# Shaping a nanobody against AlaX-S

The starting design is a nanobody with no settled place on its target: the modelling cannot say with confidence how it sits. The target is AlaX-S, an alanyl-tRNA editing protein from Pyrococcus horikoshii.

Target sequence: MYSIEVRTHSALHVVKGAVVKVLGSEAKWTYSTYVKGNKGVLIVKFDRKPSDEEIREIERLANEKVKENAPIKIYELPREEAEKMFGEDMYDLFPVPEDVRILKVVVIEDWNVNACNKEHTKTTGEIGPIKIRKVRFRKSKGLLEIHFELLELENPS

Starting nanobody: QLQLVESGGGLVQAGGSMRLSCAASRNLIGSYMGWHRQAPGKQRELVAKIFGRAPEYADSVKGRFTISRDNTKNTVYLQMNSLKVEDTAVYYCAAYRELDEEEYWGQGTQVTVSS

The predicted pose of the binder on its target:
């Protein structure tokens, strides 16, 4: 139904919510993201490499949100209304260019709010299982990279 | 399960101020939260609600009450200024969960405004 890249883009929001839940509000600023096929990279500002236990908890929580099959809502709003409604919660580290006057804001209730103009699945369950493959901390830049991929959906047994 | 716990109520003189807090057991980003109140012998009524950071207020409290949220503390606040005797009520925090289409309520906190 959804392309693999649409599912992977949707997973970025789920992984981001898990990262902030485990590492705290210090990790809330997304520096950049990257999607190619079933592979995604989330890069956030952070001041250390997470422990192995923290990484396992991020993966666990992300997959728990997928299993919840939660709605992914998209609000298309004039920029001023979006800013009034969500403030800085919807922004990454780098602001959306000022000449963008209509924002699409992706909301996963109690999990993640982000301005994002990509297509997304309608629910978190449609993403499928997520595996964190690599975590890299770039100490000189204060950047934490979470490299993940989507696993194949299991057939009914 | 979402749990909501109110605090900050008590006795205050008319014209005074009071701040209520509602601590949630889960992250509240991107959800509807609100405050309702119930005076003795009256039906529960909406006081204020907030989606994201966008508030709406009942006419009877507009200009006097301010709802806000701190998503890092999973907390919603109601700042009540210029309090009147008719603001006396039990104040309830509420959250609407779209996931299960249900409202969740705290136990309430008493606010008593004396003349």
């Amino acid at each position: 139904m959804y392309s693999i890249e649409v599912r992977t883009h949707s997973a970025l929001h789920v992984v981001k919510g898990a990262v902030v839940k485990v590492l705290g509000s210090e990790a809330k600023w997304t520096y950049s993201t990257y999607v190619k096929g079933n592979k995604g990279v989330l890069i956030v500002k952070f001041d250390r490499k997470p422990s192995d236990e923290e990484i396992r908890e991020i993966e666990r929580l992300a997959n728990e949100k997928v299993k919840e099959n939660a709605p992914i809502k998209i609000y298309e709003l004039p920029r001023e209304e979006a800013e009034k409604m969500f403030g800085e919660d919807m922004y990454d580290l780098f602001p959306v260019p000022e000449d963008v006057r209509i924002l699409k804001v992706v909301v996963i209730e109690d999990w993640n709010v982000n301005a994002c103009n990509k297509e997304h699945t309608k629910t978190t369950g449609e993403i499928g299982p997520i595996k964190i493959r690599k975590v890299r901390f770039r100490k000189s830049k204060g950047l934490l990279e979470i490299h993940f991929e989507l696993l194949e959906l299991e057939n009914p047994s | 399960q979402l749990q909501l716990v109110e605090s900050g109520g008590g006795l205050v003189q008319a014209g005074g101020s009071m701040r209520l807090s509602c601590a949630a057991s889960r992250n509240l980003i991107g959800s509807y939260m609100g405050w309702h109140r119930q005076a003795p012998g009256k039906q529960r009524e909406l006081v204020a609600k907030i989606f994201g950071r966008a508030p709406e207020y009942a006419d009877s409290v507009k200009g006097r009450f301010t709802i806000s949220r701190d998503n890092t503390k999973n907390t919603v606040y109601l700042q009540m200024n210029s309090l009147k005797v008719e603001d006396t009520a039990v104040y309830y925090c509420a959250a609407y969960r779209e996931l299960d289409e249900e409202e969740y309520w705290g136990q309430g906190t008493q606010v008593t405004v004396s003349s």

All structures here are predicted, and each outcome is computed from the modelled interface rather than measured. Every variant is built on the incumbent, the best design so far, and compared with it. Residues are numbered sequentially along each chain, not by an antibody scheme, and mutations are always in the binder.

## The CDR2 loop and its neighbor CDR1

What does I29N/R53M/A54L do? It makes a hydrophobic CDR1 residue polar, while removing a charge and adding bulk in CDR2. None of the old residues has contacts that can be assigned.

Prediction: The variant is a poorer predicted binder, and the starting design remains the incumbent. Its placement is still uncertain, so contacts offer no explanation, and no single mutation can be blamed.

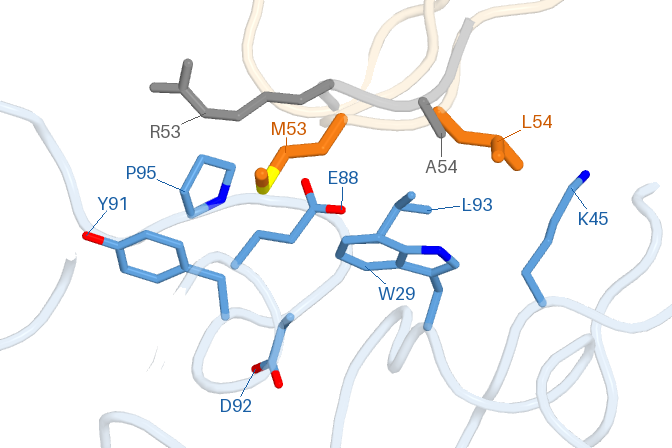
R53M/A54L near target W29, Y91 and L93, with the old binder laid onto the new pose, old side chains in gray, new ones in orange and target residues in blue. The close-ups each come from a single predicted structure, whose polar contacts are dashed; the discussion ignores those that don't recur across predictions.

How does R53N fare alone? The long, positive arginine, which has no reliable partner on the target, becomes a short, neutral amide.

Prediction: Computed binding goes down, and the mutation is dropped. The nanobody again finds no definite position, which suggests that removing this charge is not enough.

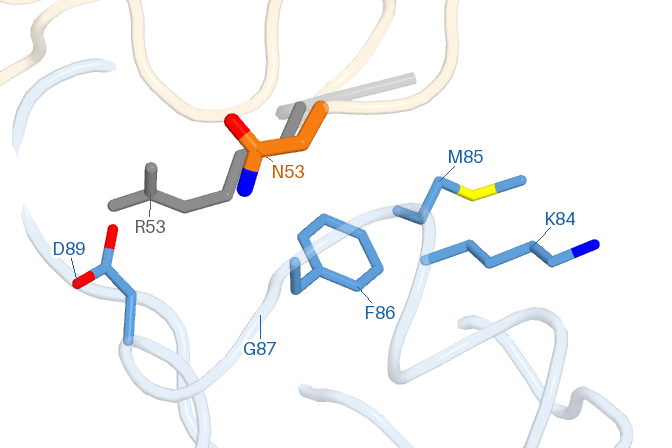
R53N beside target M85, F86 and D89.

What about R53L, which gives the place of that same arginine to a branched hydrophobic side chain?

Prediction: This variant is expected to be a far stronger binder and becomes the incumbent. The nanobody now has a credible pose, in which L53 lies against target M85 and F86 and forms a backbone-to-backbone hydrogen bond with M85. Leucine probably suits these nonpolar helix residues better than arginine or asparagine does. Methionine is also hydrophobic, but it came with other mutations, so its own effect is unknown.

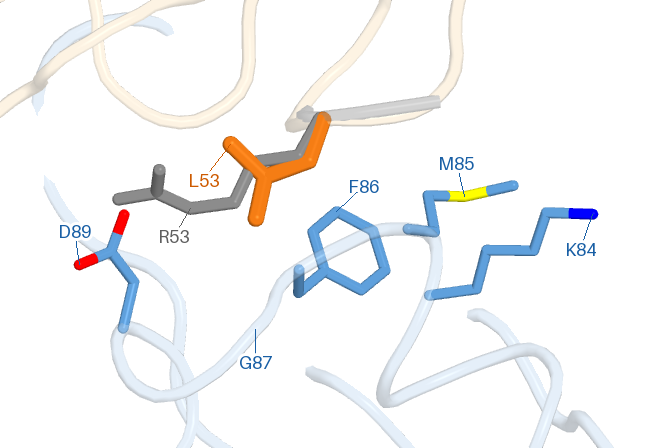
R53L with the target stretch from K84 to G87, and D89.

## CDR1 and CDR3 along an acidic target loop

What follows from R26Y/L28I/L99S? In CDR1, R26 and L28 only graze target D110. In CDR3, L99 rests against target E68 and A70 and has a backbone hydrogen bond to target E109.

Prediction: The variant is slightly superior by the score, and all three mutations pass into the incumbent. Y26 now leans on target D110, while S99 gives up leucine's packing but keeps the backbone bond and adds a hydrogen bond to target E109. I28 still only brushes target D110. Elsewhere, binder I29 and S31 lose packing and a hydrogen bond, respectively, with that aspartate, and binder E98 no longer lies close to the like charge of target E109. The tyrosine's broad ring or the eased repulsion may help, but this variant cannot assign credit.

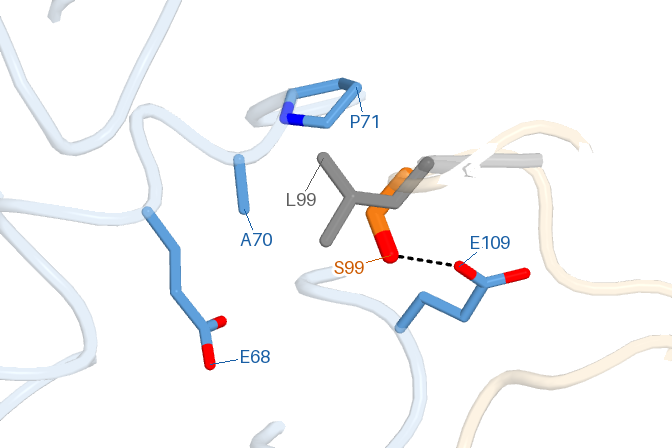
L99S among target E68, A70, P71 and E109.

How does E98L turn out? This CDR3 glutamate forms a salt bridge with target K73 and a backbone hydrogen bond to target E109, and leucine is similar in size but uncharged.

Prediction: It is expected to be a weaker binder, so E98 stays. The backbone bond survives and the bridge to target K73 disappears. That charge pair probably matters, since its loss is not offset when binder R97 gains a salt bridge to target E109 and binder I29 settles against target D110.

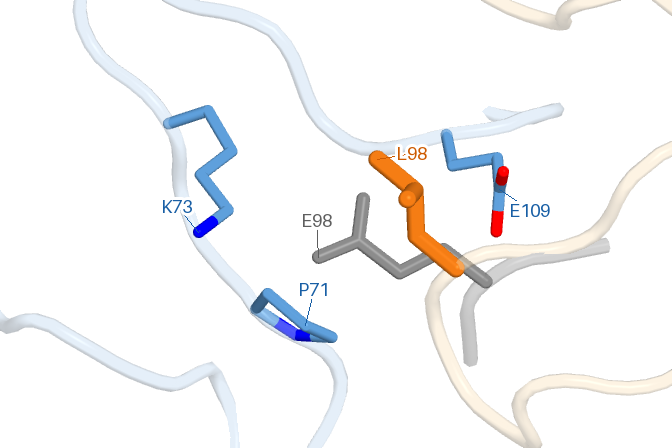
E98L next to target P71, K73 and E109.

What happens with S99Y? Serine hydrogen-bonds to target E109, in addition to the backbone bond there, and tyrosine carries its hydroxyl at the end of a large ring.

Prediction: The variant is inferior by the score and is set aside. Y99 keeps the backbone bond, covers target E68, A70 and P71, and hydrogen-bonds to the E68 backbone. However, serine's extra bond is gone, binder A54 leaves target M85, and binder E98 approaches the negative charge of target E109. The ring may win its local contacts by shifting the rest of the interface.

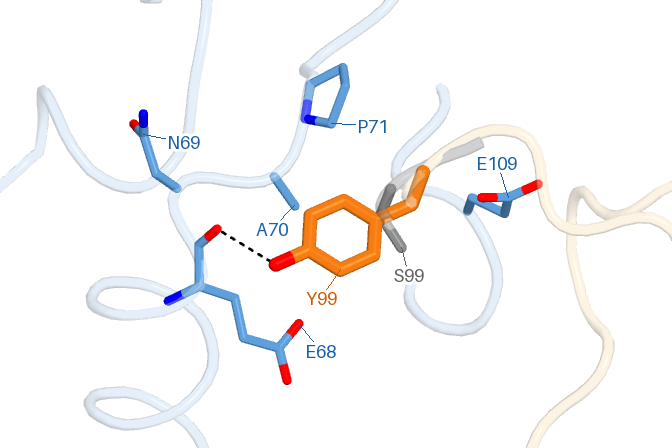
S99Y with target E68, A70, P71 and E109.

## CDR2 against the target helix

What does L53R do now that the nanobody has a defined pose? The leucine touches target M85, and their backbones share a hydrogen bond.

Prediction: Computed binding goes down sharply, and L53 is kept. The contacts do not explain this well. Arginine retains the backbone bond, lies along target M85, F86 and G87, and even forms a salt bridge with target D89. CDR1 also adjusts, gaining hydrogen bonds to the backbone of target W111 as binder I29 trades target D89 for N112. One possibility is that drawing a charged group partly out of water costs more than these contacts return.

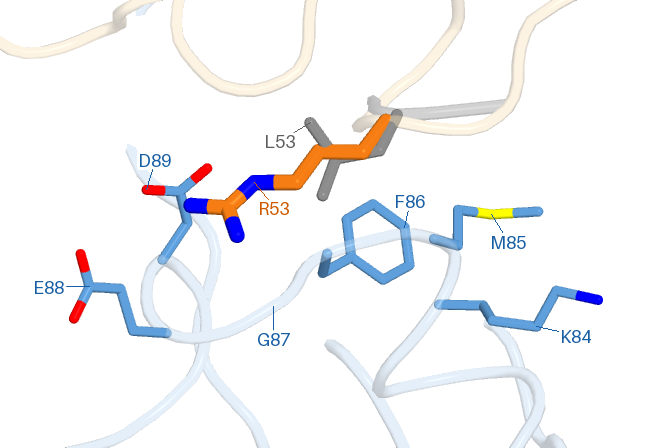
L53R alongside target M85, F86, G87 and D89.

What is the effect of F51R? The binder's phenylalanine nestles against target Y75, M85 and F86, and arginine replaces its ring with a flexible, charged chain.

Prediction: The result is a much poorer predicted binder, and the incumbent stands. The nanobody can no longer be placed reliably. The ring likely anchors it on this aromatic and sulfur-containing patch, which offers a positive charge no acidic partner.

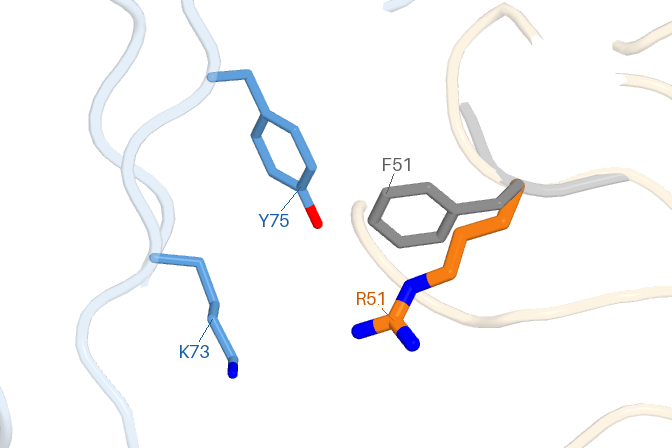
F51R near target K73 and Y75, with the old binder laid onto the new pose.

## Along CDR1 and CDR3

How does I29F fare, exchanging one hydrophobic side chain for a larger, flatter one? Binder I29 fits against target D89, W111 and V113, and its backbone hydrogen-bonds to that of target D110.

Prediction: This variant is expected to be a far weaker binder and is not kept. No trustworthy pose remains. Shape seems to matter here as well as hydrophobicity, since a rigid ring may not fit where a compact, branched chain does.

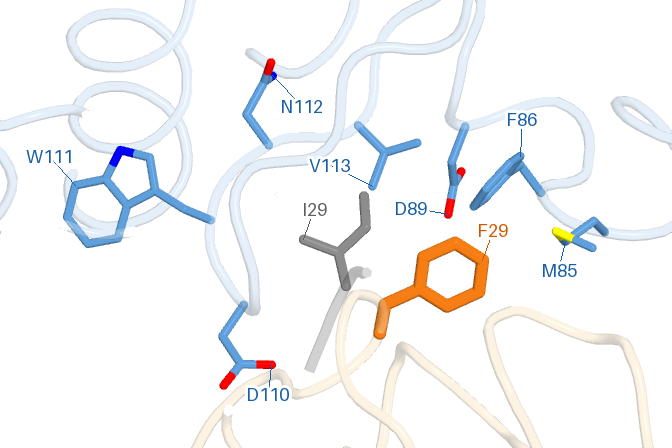
I29F amid target F86, D89, D110, W111 and V113.

What comes of E103W? This CDR3 glutamate has no lasting contact with the target, and tryptophan replaces its charge with a bulky aromatic group.

Prediction: By the score it is far inferior, so E103 remains. The tryptophan makes no consistent contact either. Binder S31 gains a hydrogen bond to target D110 and binder E98 presses on target P71 and K73, while binder A54 parts from target M85 and binder S99 loses a hydrogen bond to target E109. These mixed changes do not account for so large a drop, though an indirect effect on loop shape is possible.

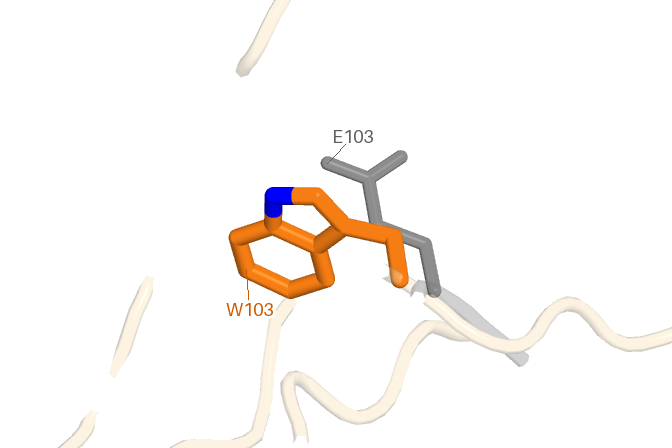
E103W, with no target residue near enough to be drawn.

What does G30H change? The CDR1 glycine, which has no side chain, makes only glancing contact with target V107, E109, D110 and V113.

Prediction: Computed binding falls steeply, and the incumbent keeps its glycine. The pose becomes uncertain. There may be no room for a ring so near the target, or the loop may need a backbone conformation that glycine adopts easily.

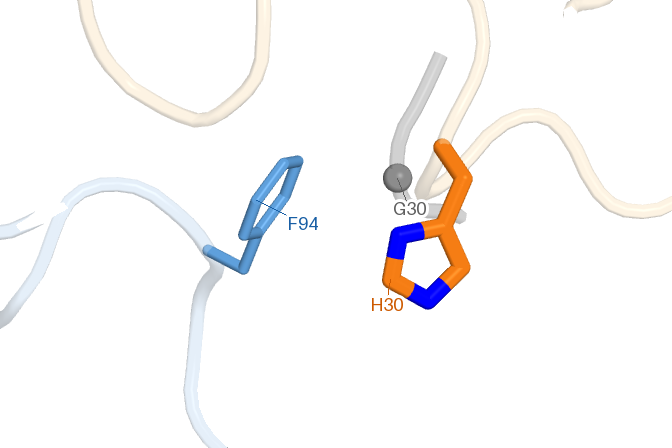
G30H near target F94, with the old binder laid onto the new pose.

And what of I28H? This CDR1 isoleucine just skims target D110, and histidine puts a polar ring in its place.

Prediction: It makes a far poorer predicted binder and is discarded. The model again gives no dependable placement. So faint a contact hardly explains the loss, but the hydrophobic side chain might support the shape of CDR1 itself.

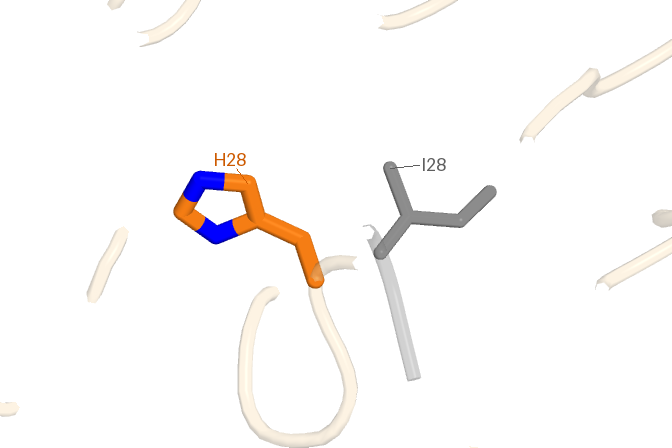
I28H, with the old binder laid onto the new pose and no target residue near enough to be drawn.

How does S99L compare? It returns this CDR3 position to leucine, replacing the serine that supplements the backbone bond to target E109 with a hydrogen bond of its own.

Prediction: Computed binding goes up, and the variant becomes the incumbent. L99 keeps the backbone bond and sits against target A70. Modest nonpolar packing appears to be worth more than serine's hydrogen bond, without the shifts seen with the larger tyrosine. This design differs from the earlier R53L incumbent only by R26Y/L28I, so that pair is favorable as a unit, and the earlier slight gain probably came despite L99S.

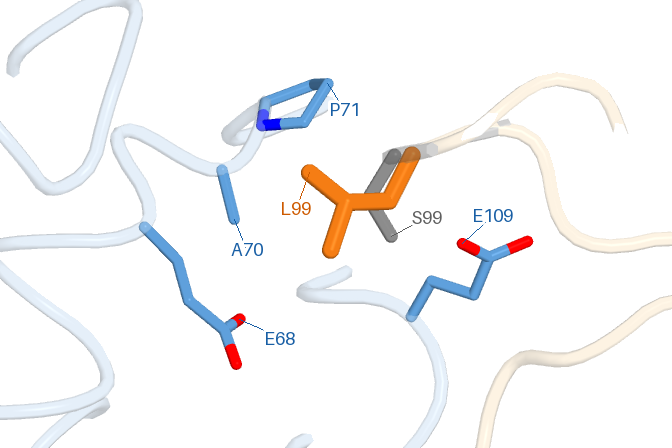
S99L beside target E68, A70, P71 and E109.

What happens with N27H? The CDR1 asparagine lies against target D110, and histidine is somewhat larger while still polar.

Prediction: The variant is expected to be a weaker binder, so N27 stays. H27 still meets target D110, which also gains packing from binder I29 and a hydrogen bond from binder S31. Target D89, however, loses its contact with binder I29 and its hydrogen bond with framework N71. The nanobody may be tilting toward one aspartate at the expense of the other.

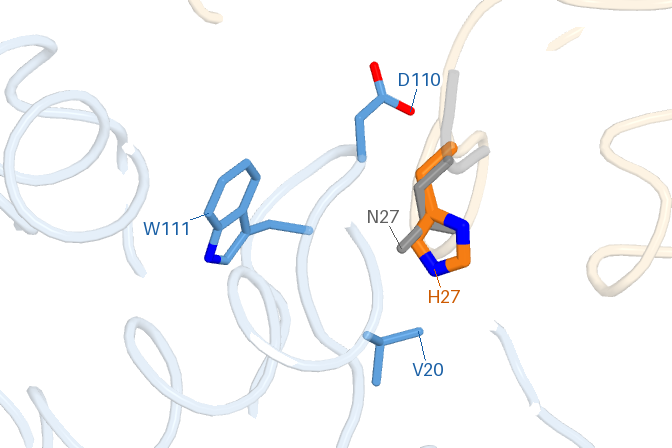
N27H near target V20, D110 and W111.

What does N27W do, putting a broad indole where asparagine meets target D110?

Prediction: It is far inferior by the score, and the incumbent is unchanged. The nanobody loses its well-defined position. Together with the histidine result, this suggests that the site tolerates side chains less well as they grow.

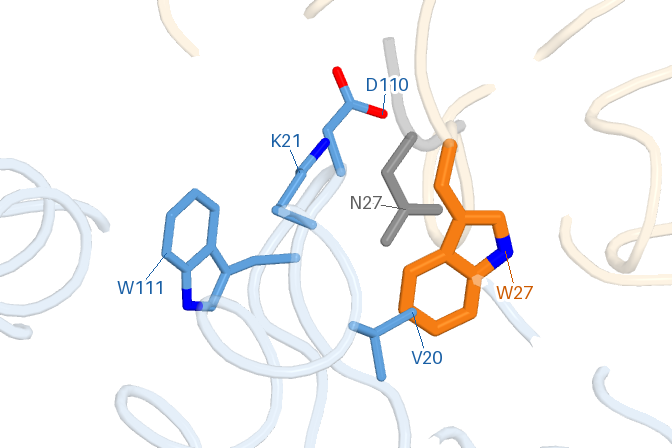
N27W with target V20, K21, D110 and W111.

## The whole interface

The best design carries R26Y/L28I/R53L. It is a far better predicted binder than the start, although its modelled interface is only moderately confident.

Final nanobody: QLQLVESGGGLVQAGGSMRLSCAASYNIIGSYMGWHRQAPGKQRELVAKIFGLAPEYADSVKGRFTISRDNTKNTVYLQMNSLKVEDTAVYYCAAYRELDEEEYWGQGTQVTVSS

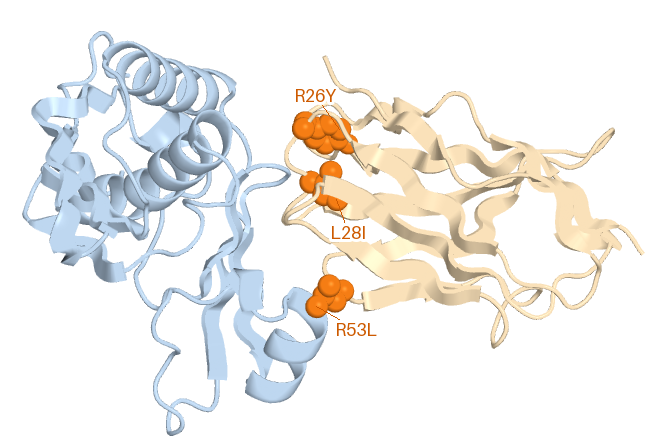
The final complex, with the target in pale blue, the binder in pale orange and the side chains of R26Y/L28I/R53L as orange spheres.

The predictions favor a hydrophobic CDR2 over target Y75, M85 and F86. That means an aromatic ring at binder position 51 and leucine at 53, the source of the largest gain, with A54 alongside.

In CDR1, they favor a branched I29 against target D89, W111 and V113, with a compact N27 and a glycine at 30. Binder Y26 and I28, near target D110, are supported as a pair. In CDR3, they favor a negative E98 facing target K73 and a medium-sized, nonpolar L99 on target A70, each with backbone hydrogen bonding to target E109. Binder R97 forms a salt bridge with target D110 and framework N71 hydrogen-bonds to target D89, though neither is tested by mutation.

The predictions argue against arginine at binder positions 51 and 53, rings at 27 through 30 or at 99, and loss of the charge at 98. They also counsel care at binder I28 and E103, where a mutation can sharply lower computed binding even though the residue makes little or no contact with the target.